# A nanobody against a charged helical surface

A protein surface that mixes acidic, basic and nonpolar side chains poses a problem of placement: a binder must cover the nonpolar patches while giving nearby charges suitable partners. The surface in this case belonged to a carboxymuconolactone decarboxylase-like domain-containing protein from Actinomycetes, and the binder was a nanobody.

Target sequence: MTGTPPLAQQLTPARLDRDDGYRMLNLLQDNATQQATLPGLETIAPGFADWVVTALFGGTYQRPGLSLRDRQVANLAALTALGGVDPQLTGHVRTSLRAGLSREEIIEVFVHLAPYIGVPKALAGLRVAAAALAEAERP

Starting nanobody: QVQLQESGGGLVQAGGSLRLSCVASGRISDDTNMVWFRQAPGKERKFVAAILNKSTYYAESVKGRFTISRDNAKNTVHLQMNSLKPEDTAVYYCHSSYPRSPKEYWGKGTQVTVSS

Predicted structure:
């Protein structure tokens, strides 16, 4: 008899919860990052910010199987590969600092992506990251 | 206005333990995010541990060694730090926030020094 349970039993689904979403958002994003994205969205698309916060921060982030740090590495990679989402990439660079990645580790993510997503996209991501890190360094 | 006061810091040898406490001036509940950050000299402030509602989160560098807990009746959050290493040396800050508000509350910090 093996001691390893089936994979599905080792995974914990998340309950989608709006307040858990905002608790997670407040852990991961400081006031400045939130002000850069959330207020404008409610004016344009009422209720959509709540849906995004609930599905993302109250949903996938609530699953225990991947650390907050590793989720940020995945986010940086996905947003860089997607392209055209510099505001979100900027916000997630700041979130990555908050989740415990060092400035050096954040840069290494983009460097590592170059053979996988191409040098031009990796360079575009590095430019966004450098700007975000420089802004976070200011007092 | 919430005020946070940390205590329990000090000097300890590598392998030792410390228990940090953070007392809030206002009532805390499961809705209150309670977070520990730390800042080593010349370094940026970094996440250590959080308790959000009933869920706990840890930085990878402290997972398995540190335990966050809260006592809502005493308006207190704790950080039990075991198997301490010199790289744990930092000022430890208590942080609090509430849902639907971006406002953040910070304590003044308590020094932890781990000697080899």
């Amino acid at each position: 008899m093996t001691g390893t349970p089936p994979l599905a039993q080792q995974l914990t689904p998340a309950r989608l919860d709006r307040d858990d979403g905002y608790r997670m958002l407040n852990l991961l994003q400081d006031n400045a990052t939130q002000q850069a994205t959330l207020p404008g969205l409610e004016t344009i698309a009422p209720g959509f910010a709540d849906w995004v916060v609930t599905a993302l921060f109250g949903g996938t982030y609530q699953r225990p199987g991947l650390s907050l740090r590793d989720r940020q590495v995945a986010n940086l990679a996905a947003l860089t590969a997607l392209g055209g989402v510099d505001p979100q990439l900027t916000g997630h660079v700041r979130t990555s600092l908050r989740a415990g990645l060092s400035r050096e580790e954040i840069i290494e993510v983009f460097v590592h992506l170059a053979p996988y997503i191409g040098v031009p996209k990796a360079l575009a991501g590095l430019r966004v990251a450098a700007a975000a890190l420089a802004e976070a360094e200011r007092p | 206005q919430v005020q946070l006061q940390e205590s329990g810091g000090g000097l300890v040898q590598a392998g030792g333990s410390l228990r940090l406490s953070c007392v809030a001036s206002g009532r805390i509940s499961d809705d209150t995010n309670m977070v520990w950050f730390r800042q080593a000299p010349g370094k940026e402030r970094k996440f250590v541990a959080a308790i959000l509602n009933k869920s706990t989160y840890y930085a990878e560098s402290v997972k398995g060694r540190f335990t966050i807990s809260r006592d809502n009746a005493k308006n207190t959050v704790h950080l039990q730090m075991n198997s301490l290493k010199p790289e744990d040396t930092a000022v430890y800050y208590c942080h609090s926030s509430y849902p639907r508000s971006p406002k953040e509350y910070w304590g003044k910090g308590t020094q932890v020094t781990v000697s080899s």

All structures and binding effects described here came from a prediction model, not from laboratory measurement. Residues are numbered sequentially along each chain, without an antibody numbering scheme.

Initially, the nanobody's binding loops (CDRs) gathered around the target's Arg23 and Leu27, while its framework met target Arg98 and Arg103. Each round edited the baseline, the best nanobody so far.

## The loops along the target helix

Round 1 changed serine 97 to histidine and arginine 100 to methionine, both in CDR3, and computed binding fell sharply. Binder Ser97 had grazed target Asn26, while Arg100 had rested against target Tyr22, near the like-charged Arg18. The variant could not be placed reliably, and the two effects could not be separated.

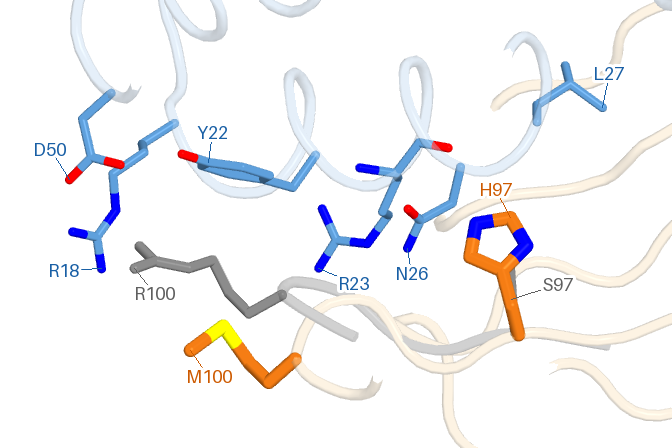
Serine 97 to histidine and arginine 100 to methionine, overlaid on the baseline pose, with old side chains gray, new ones orange and target residues, including Arg18, Tyr22 and Asn26, blue. Dashes in these pictures mark polar contacts in a single prediction; a bond that most other predictions lack is treated as absent in the text.

Round 2 changed asparagine 33 to aspartate in CDR1, for a predicted gain. The amide had hydrogen-bonded to the backbone of target Arg23. The similarly sized carboxylate kept the packing against that arginine and formed a salt bridge with it, while binder Asp31 lost its own. Charge pairing at close quarters probably helped, as may a new backbone hydrogen bond between binder Phe47 and target Arg98. Asp33 entered the baseline.

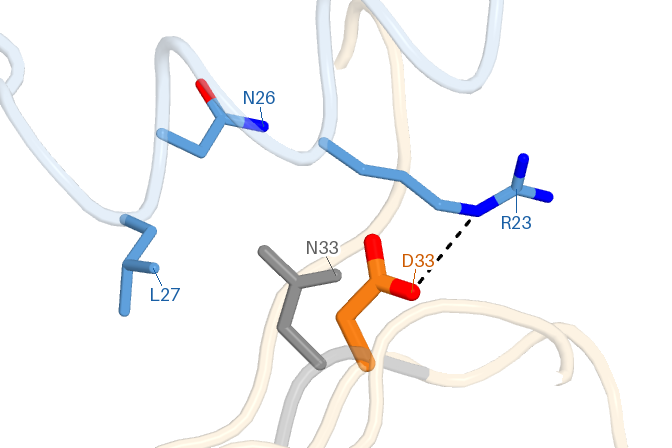
Asparagine 33 to aspartate, with target Arg23, Asn26 and Leu27.

In round 3, arginine 100 to asparagine was predicted to impair binding severely. The long CDR3 side chain had lain against target Arg18 and Tyr22, and its replacement yielded no dependable pose. That packing apparently mattered more than any repulsion between the arginines.

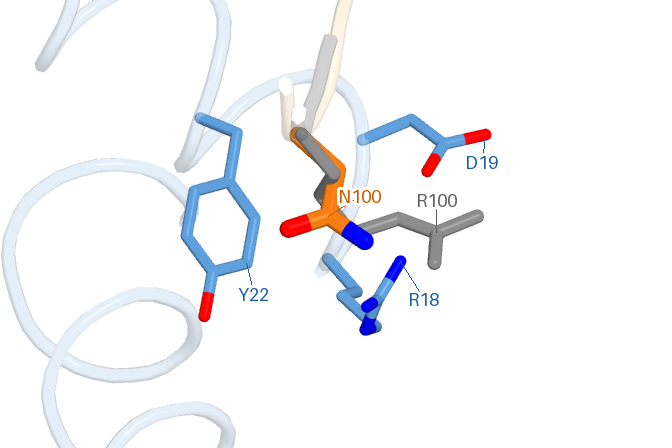
Arginine 100 to asparagine, with target Arg18, Asp19 and Tyr22.

Round 4 combined aspartate 31 to phenylalanine in CDR1 with proline 102 to leucine in CDR3. Computed binding hardly moved, and the baseline stood. Binder Asp31 had only brushed target Arg23, and phenylalanine found no lasting partner. Leucine preserved the backbone hydrogen bond to target Asn31 and added packing against target Gln35.

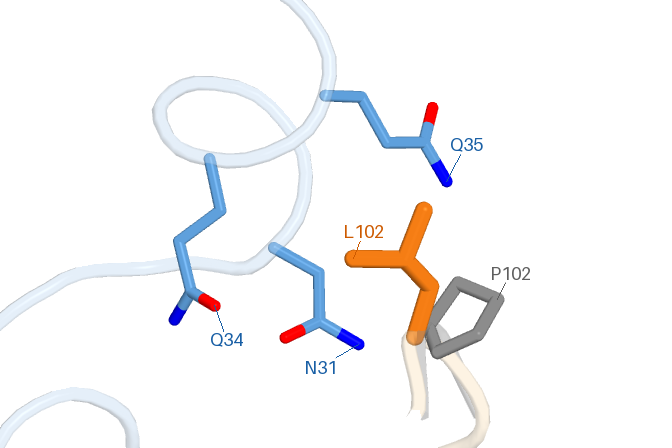
Proline 102 to leucine, with target Asn31, Gln34 and Gln35.

## Polar contacts at Asp20, Arg23 and Asn31

Round 5 changed aspartate 33 to asparagine and, in CDR3, glutamate 104 to aspartate. The modelled interface deteriorated markedly. Position 33 traded its salt bridge for a hydrogen bond to the backbone of target Arg23, although binder Asp31 regained its bridge. The shorter acid at 104 lost the hydrogen bond to target Asn31, and framework contacts with target Arg98 disappeared. Both edits may have contributed.

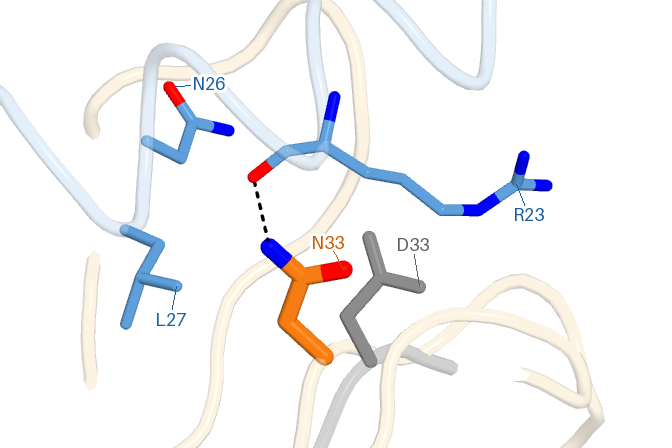
Aspartate 33 to asparagine, with target Arg23, Asn26 and Leu27.

Round 6 paired aspartate 31 to valine with asparagine 53 to glutamine in CDR2, giving a large predicted loss. Both original residues had touched target Arg23, Asp31 only lightly, and no convincing complex emerged. The earlier tolerance of phenylalanine at 31 cast suspicion on the longer amide at 53, without isolating it.

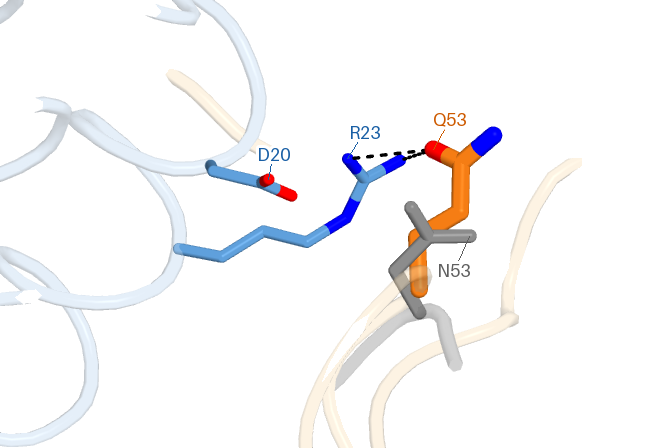
Asparagine 53 to glutamine, with target Asp20 and Arg23.

In round 7, asparagine 53 to aspartate was computed to be unfavorable. The new side chain still lay against target Arg23, but it brought a negative charge close to target Asp20. Repulsion was the likely cost: the same amide-to-acid exchange that suited position 33 here met an acidic neighbor.

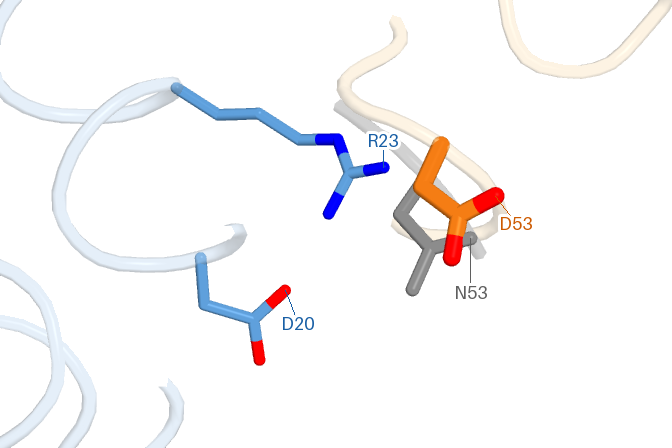
Asparagine 53 to aspartate, with target Asp20 and Arg23.

Round 8 changed proline 102 to glutamate, and computed binding dropped steeply. Proline's backbone had hydrogen-bonded to target Asn31, whereas the variant had no trustworthy pose. Since leucine had been tolerated, charge seemed a likelier problem than loss of the rigid ring.

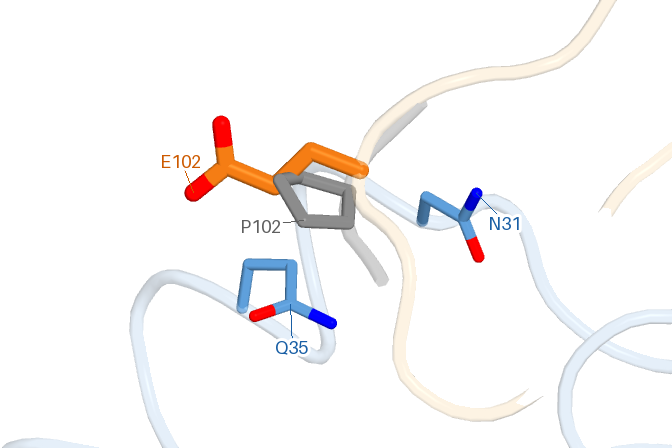
Proline 102 to glutamate, with target Asn31 and Gln35.

## The surface around Arg23 and Leu27

Round 9 took aspartate 33 to tyrosine, at a large predicted cost. A bulky neutral ring could not reproduce the salt bridge to target Arg23 and may have crowded the site, though the pose was too uncertain to tell.

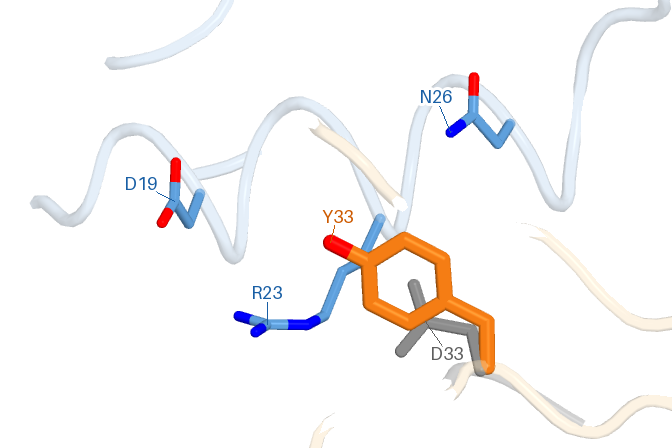
Aspartate 33 to tyrosine, overlaid on the baseline pose, with target Asp19, Arg23 and Asn26.

Round 10 combined leucine 52 to aspartate in CDR2 with arginine 100 to threonine, and was predicted to impair binding greatly. The leucine had covered target Arg23 and Leu27, and the arginine target Arg18 and Tyr22. No reliable pose remained. Either a charge against nonpolar surface or the shortened CDR3 side chain could have been responsible.

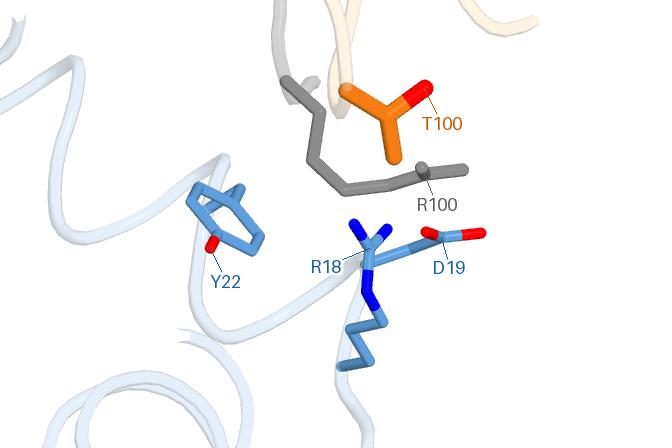
Arginine 100 to threonine, with target Arg18, Asp19 and Tyr22.

In round 11, aspartate 33 to glutamate sent computed binding far down. The charge that had paired with target Arg23 was retained, yet the variant could not be positioned with confidence. One extra methylene probably put the carboxylate in the wrong place.

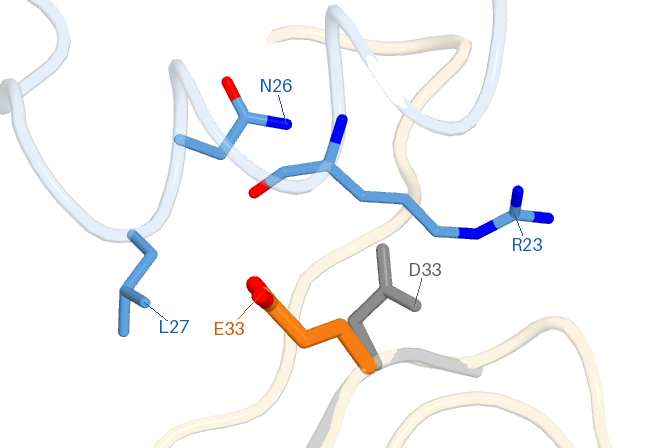
Aspartate 33 to glutamate, overlaid on the baseline pose, with target Arg23, Asn26 and Leu27.

Round 12 changed leucine 52 to methionine, which was computed to be strongly unfavorable. Leucine had fitted against target Arg23 and Leu27, while the unbranched, more flexible methionine produced no credible pose. The site appeared to require a particular shape as well as nonpolar character.

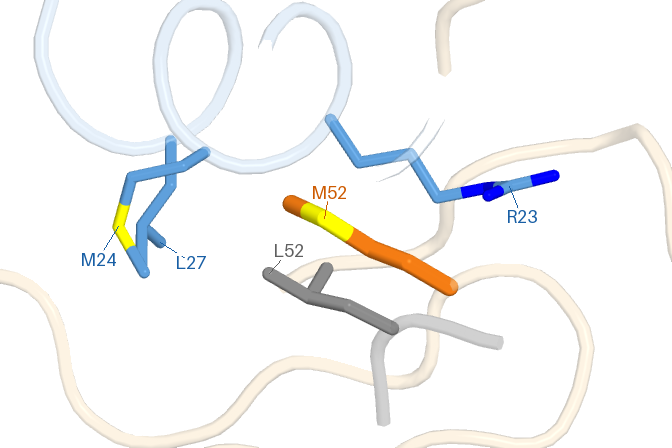
Leucine 52 to methionine, with target Arg23, Met24 and Leu27.

## From Asp20 and Gln62 to Leu27

Round 13 changed serine 29 to threonine in CDR1 and serine 55 to lysine in CDR2. The modelled interface improved. Neither serine had held a stable contact, nor did the threonine, but the lysine formed a salt bridge with target Asp20 and a hydrogen bond with target Gln62. Binder Asn53 also gained a hydrogen bond to target Asp20, and framework Lys46 bonded to the backbone of target Leu97 and Leu101. The lysine's reach and charge were the plausible cause, though it was not tested alone. Both edits were carried forward.

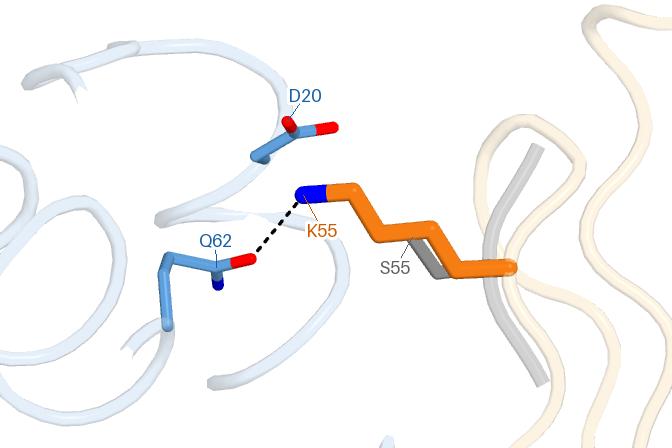
Serine 55 to lysine, with target Asp20 and Gln62.

In round 14, valine 35 to isoleucine in CDR1 left computed binding essentially level, and valine stayed. Both branched side chains sat against target Leu27. The salt bridge from binder Lys55 to target Asp20 vanished, suggesting that it was not indispensable.

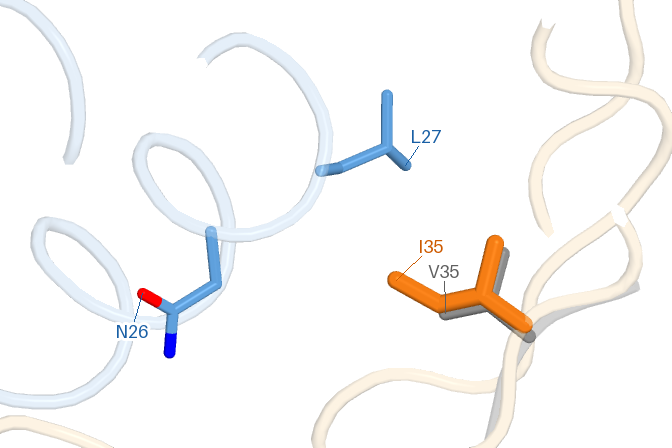
Valine 35 to isoleucine, with target Asn26 and Leu27.

Round 15 changed aspartate 33 to glutamine and brought a large predicted loss. Glutamine hydrogen-bonded to target Asn26 and the backbone of Arg23, but the salt bridge was gone, as were the bonds from binder Lys46. Neutral hydrogen bonds seemed a poor substitute for a short, well-placed acid.

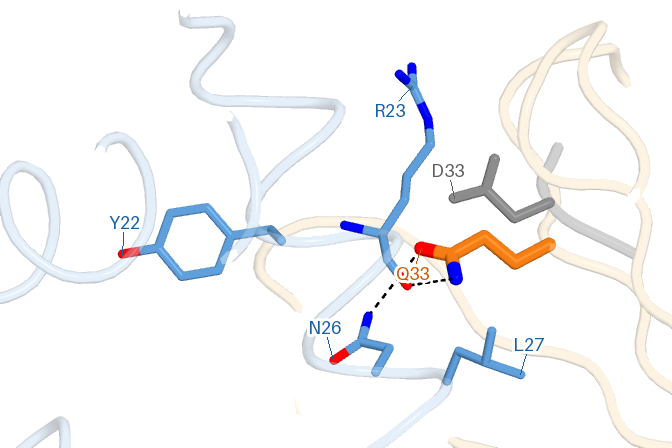
Aspartate 33 to glutamine, with target Tyr22, Arg23, Asn26 and Leu27.

## CDR3 and the neighborhood of Tyr22

Round 16 joined lysine 55 to asparagine with arginine 100 to glutamate, and computed binding went down heavily. Binder Lys55 had paired with target Asp20, and Arg100 by then had a salt bridge to target Asp19. No dependable pose survived. Glutamate might have complemented target Arg18, but it could equally have repelled Asp19, and the edits' shares remained unknown.

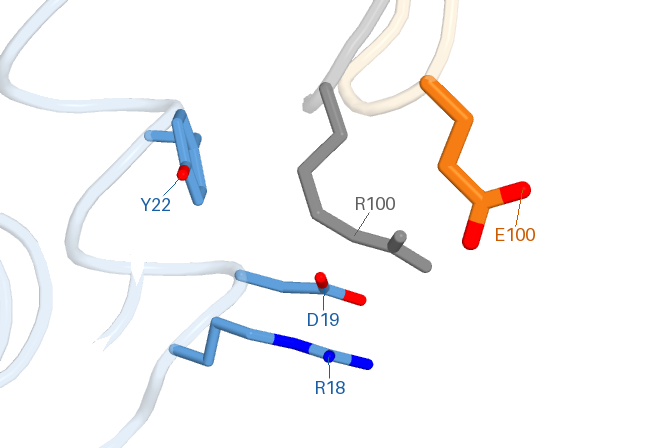
Arginine 100 to glutamate, overlaid on the baseline pose, with target Arg18, Asp19 and Tyr22.

In round 17, proline 102 to arginine was predicted to impair binding. The new arginine packed against target Tyr22, and the backbone hydrogen bond to target Asn31 was lost. Binder Arg100 left target Arg18 and Tyr22, and binder Tyr98 lost its backbone bond to target Asn26. The newcomer appeared to have displaced its neighbors.

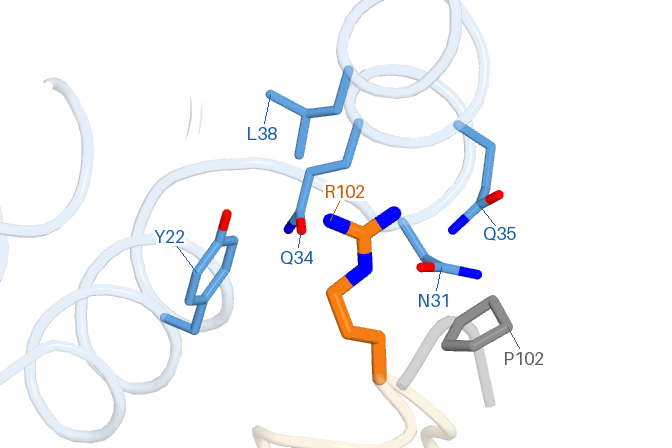
Proline 102 to arginine, with target Tyr22, Asn31 and Gln35.

Round 18 changed tyrosine 98 to glutamate in CDR3, and computed binding went up. Both residues hydrogen-bonded to target Asn26 through their backbone, and binder Glu104 gained a bond to the backbone of target Asn31. The new side chain had no target partner, so the contacts did not fully explain the gain. Glu98 was kept.

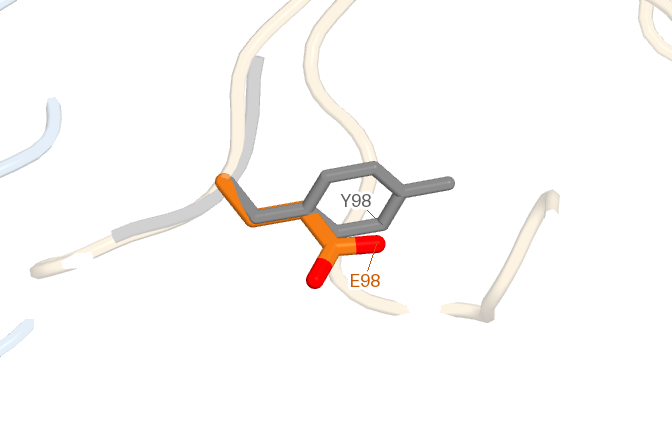
Tyrosine 98 to glutamate, with no target residue near enough to be drawn.

## The assembled interface

The best design overall carried Thr29, Asp33, Lys55 and Glu98. Its interface was modelled with confidence, and its predicted binding far exceeded that of the starting nanobody.

Final nanobody: QVQLQESGGGLVQAGGSLRLSCVASGRITDDTDMVWFRQAPGKERKFVAAILNKKTYYAESVKGRFTISRDNAKNTVHLQMNSLKPEDTAVYYCHSSEPRSPKEYWGKGTQVTVSS

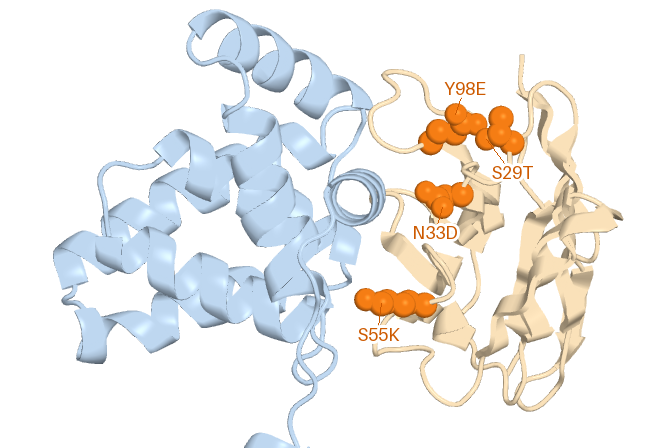
The final complex, with the target pale blue, the nanobody pale orange and the altered side chains as orange spheres.

The predictions favored a short acid at binder position 33, paired with target Arg23; longer or neutral residues all fared worse. They favored branched nonpolar cover for target Leu27, with leucine at 52 and valine or isoleucine at 35. Near target Asp20 they preferred a neutral asparagine at 53 and probably lysine at 55, whose bond to target Gln62 persisted in the final model although its salt bridge did not.

In CDR3, they favored arginine at 100 against target Arg18, Asp19 and Tyr22, glutamate at 98, and backbone hydrogen bonds from positions 98 and 102 to target Asn26 and Asn31. Framework Phe37, Glu44, Lys46 and Phe47, never edited, held the target around Arg98 and Arg103. The models argued against an acid at 53, the charged residues tried at 102, replacing Arg100, and assuming that a chemically similar residue would fit at 33 or 52.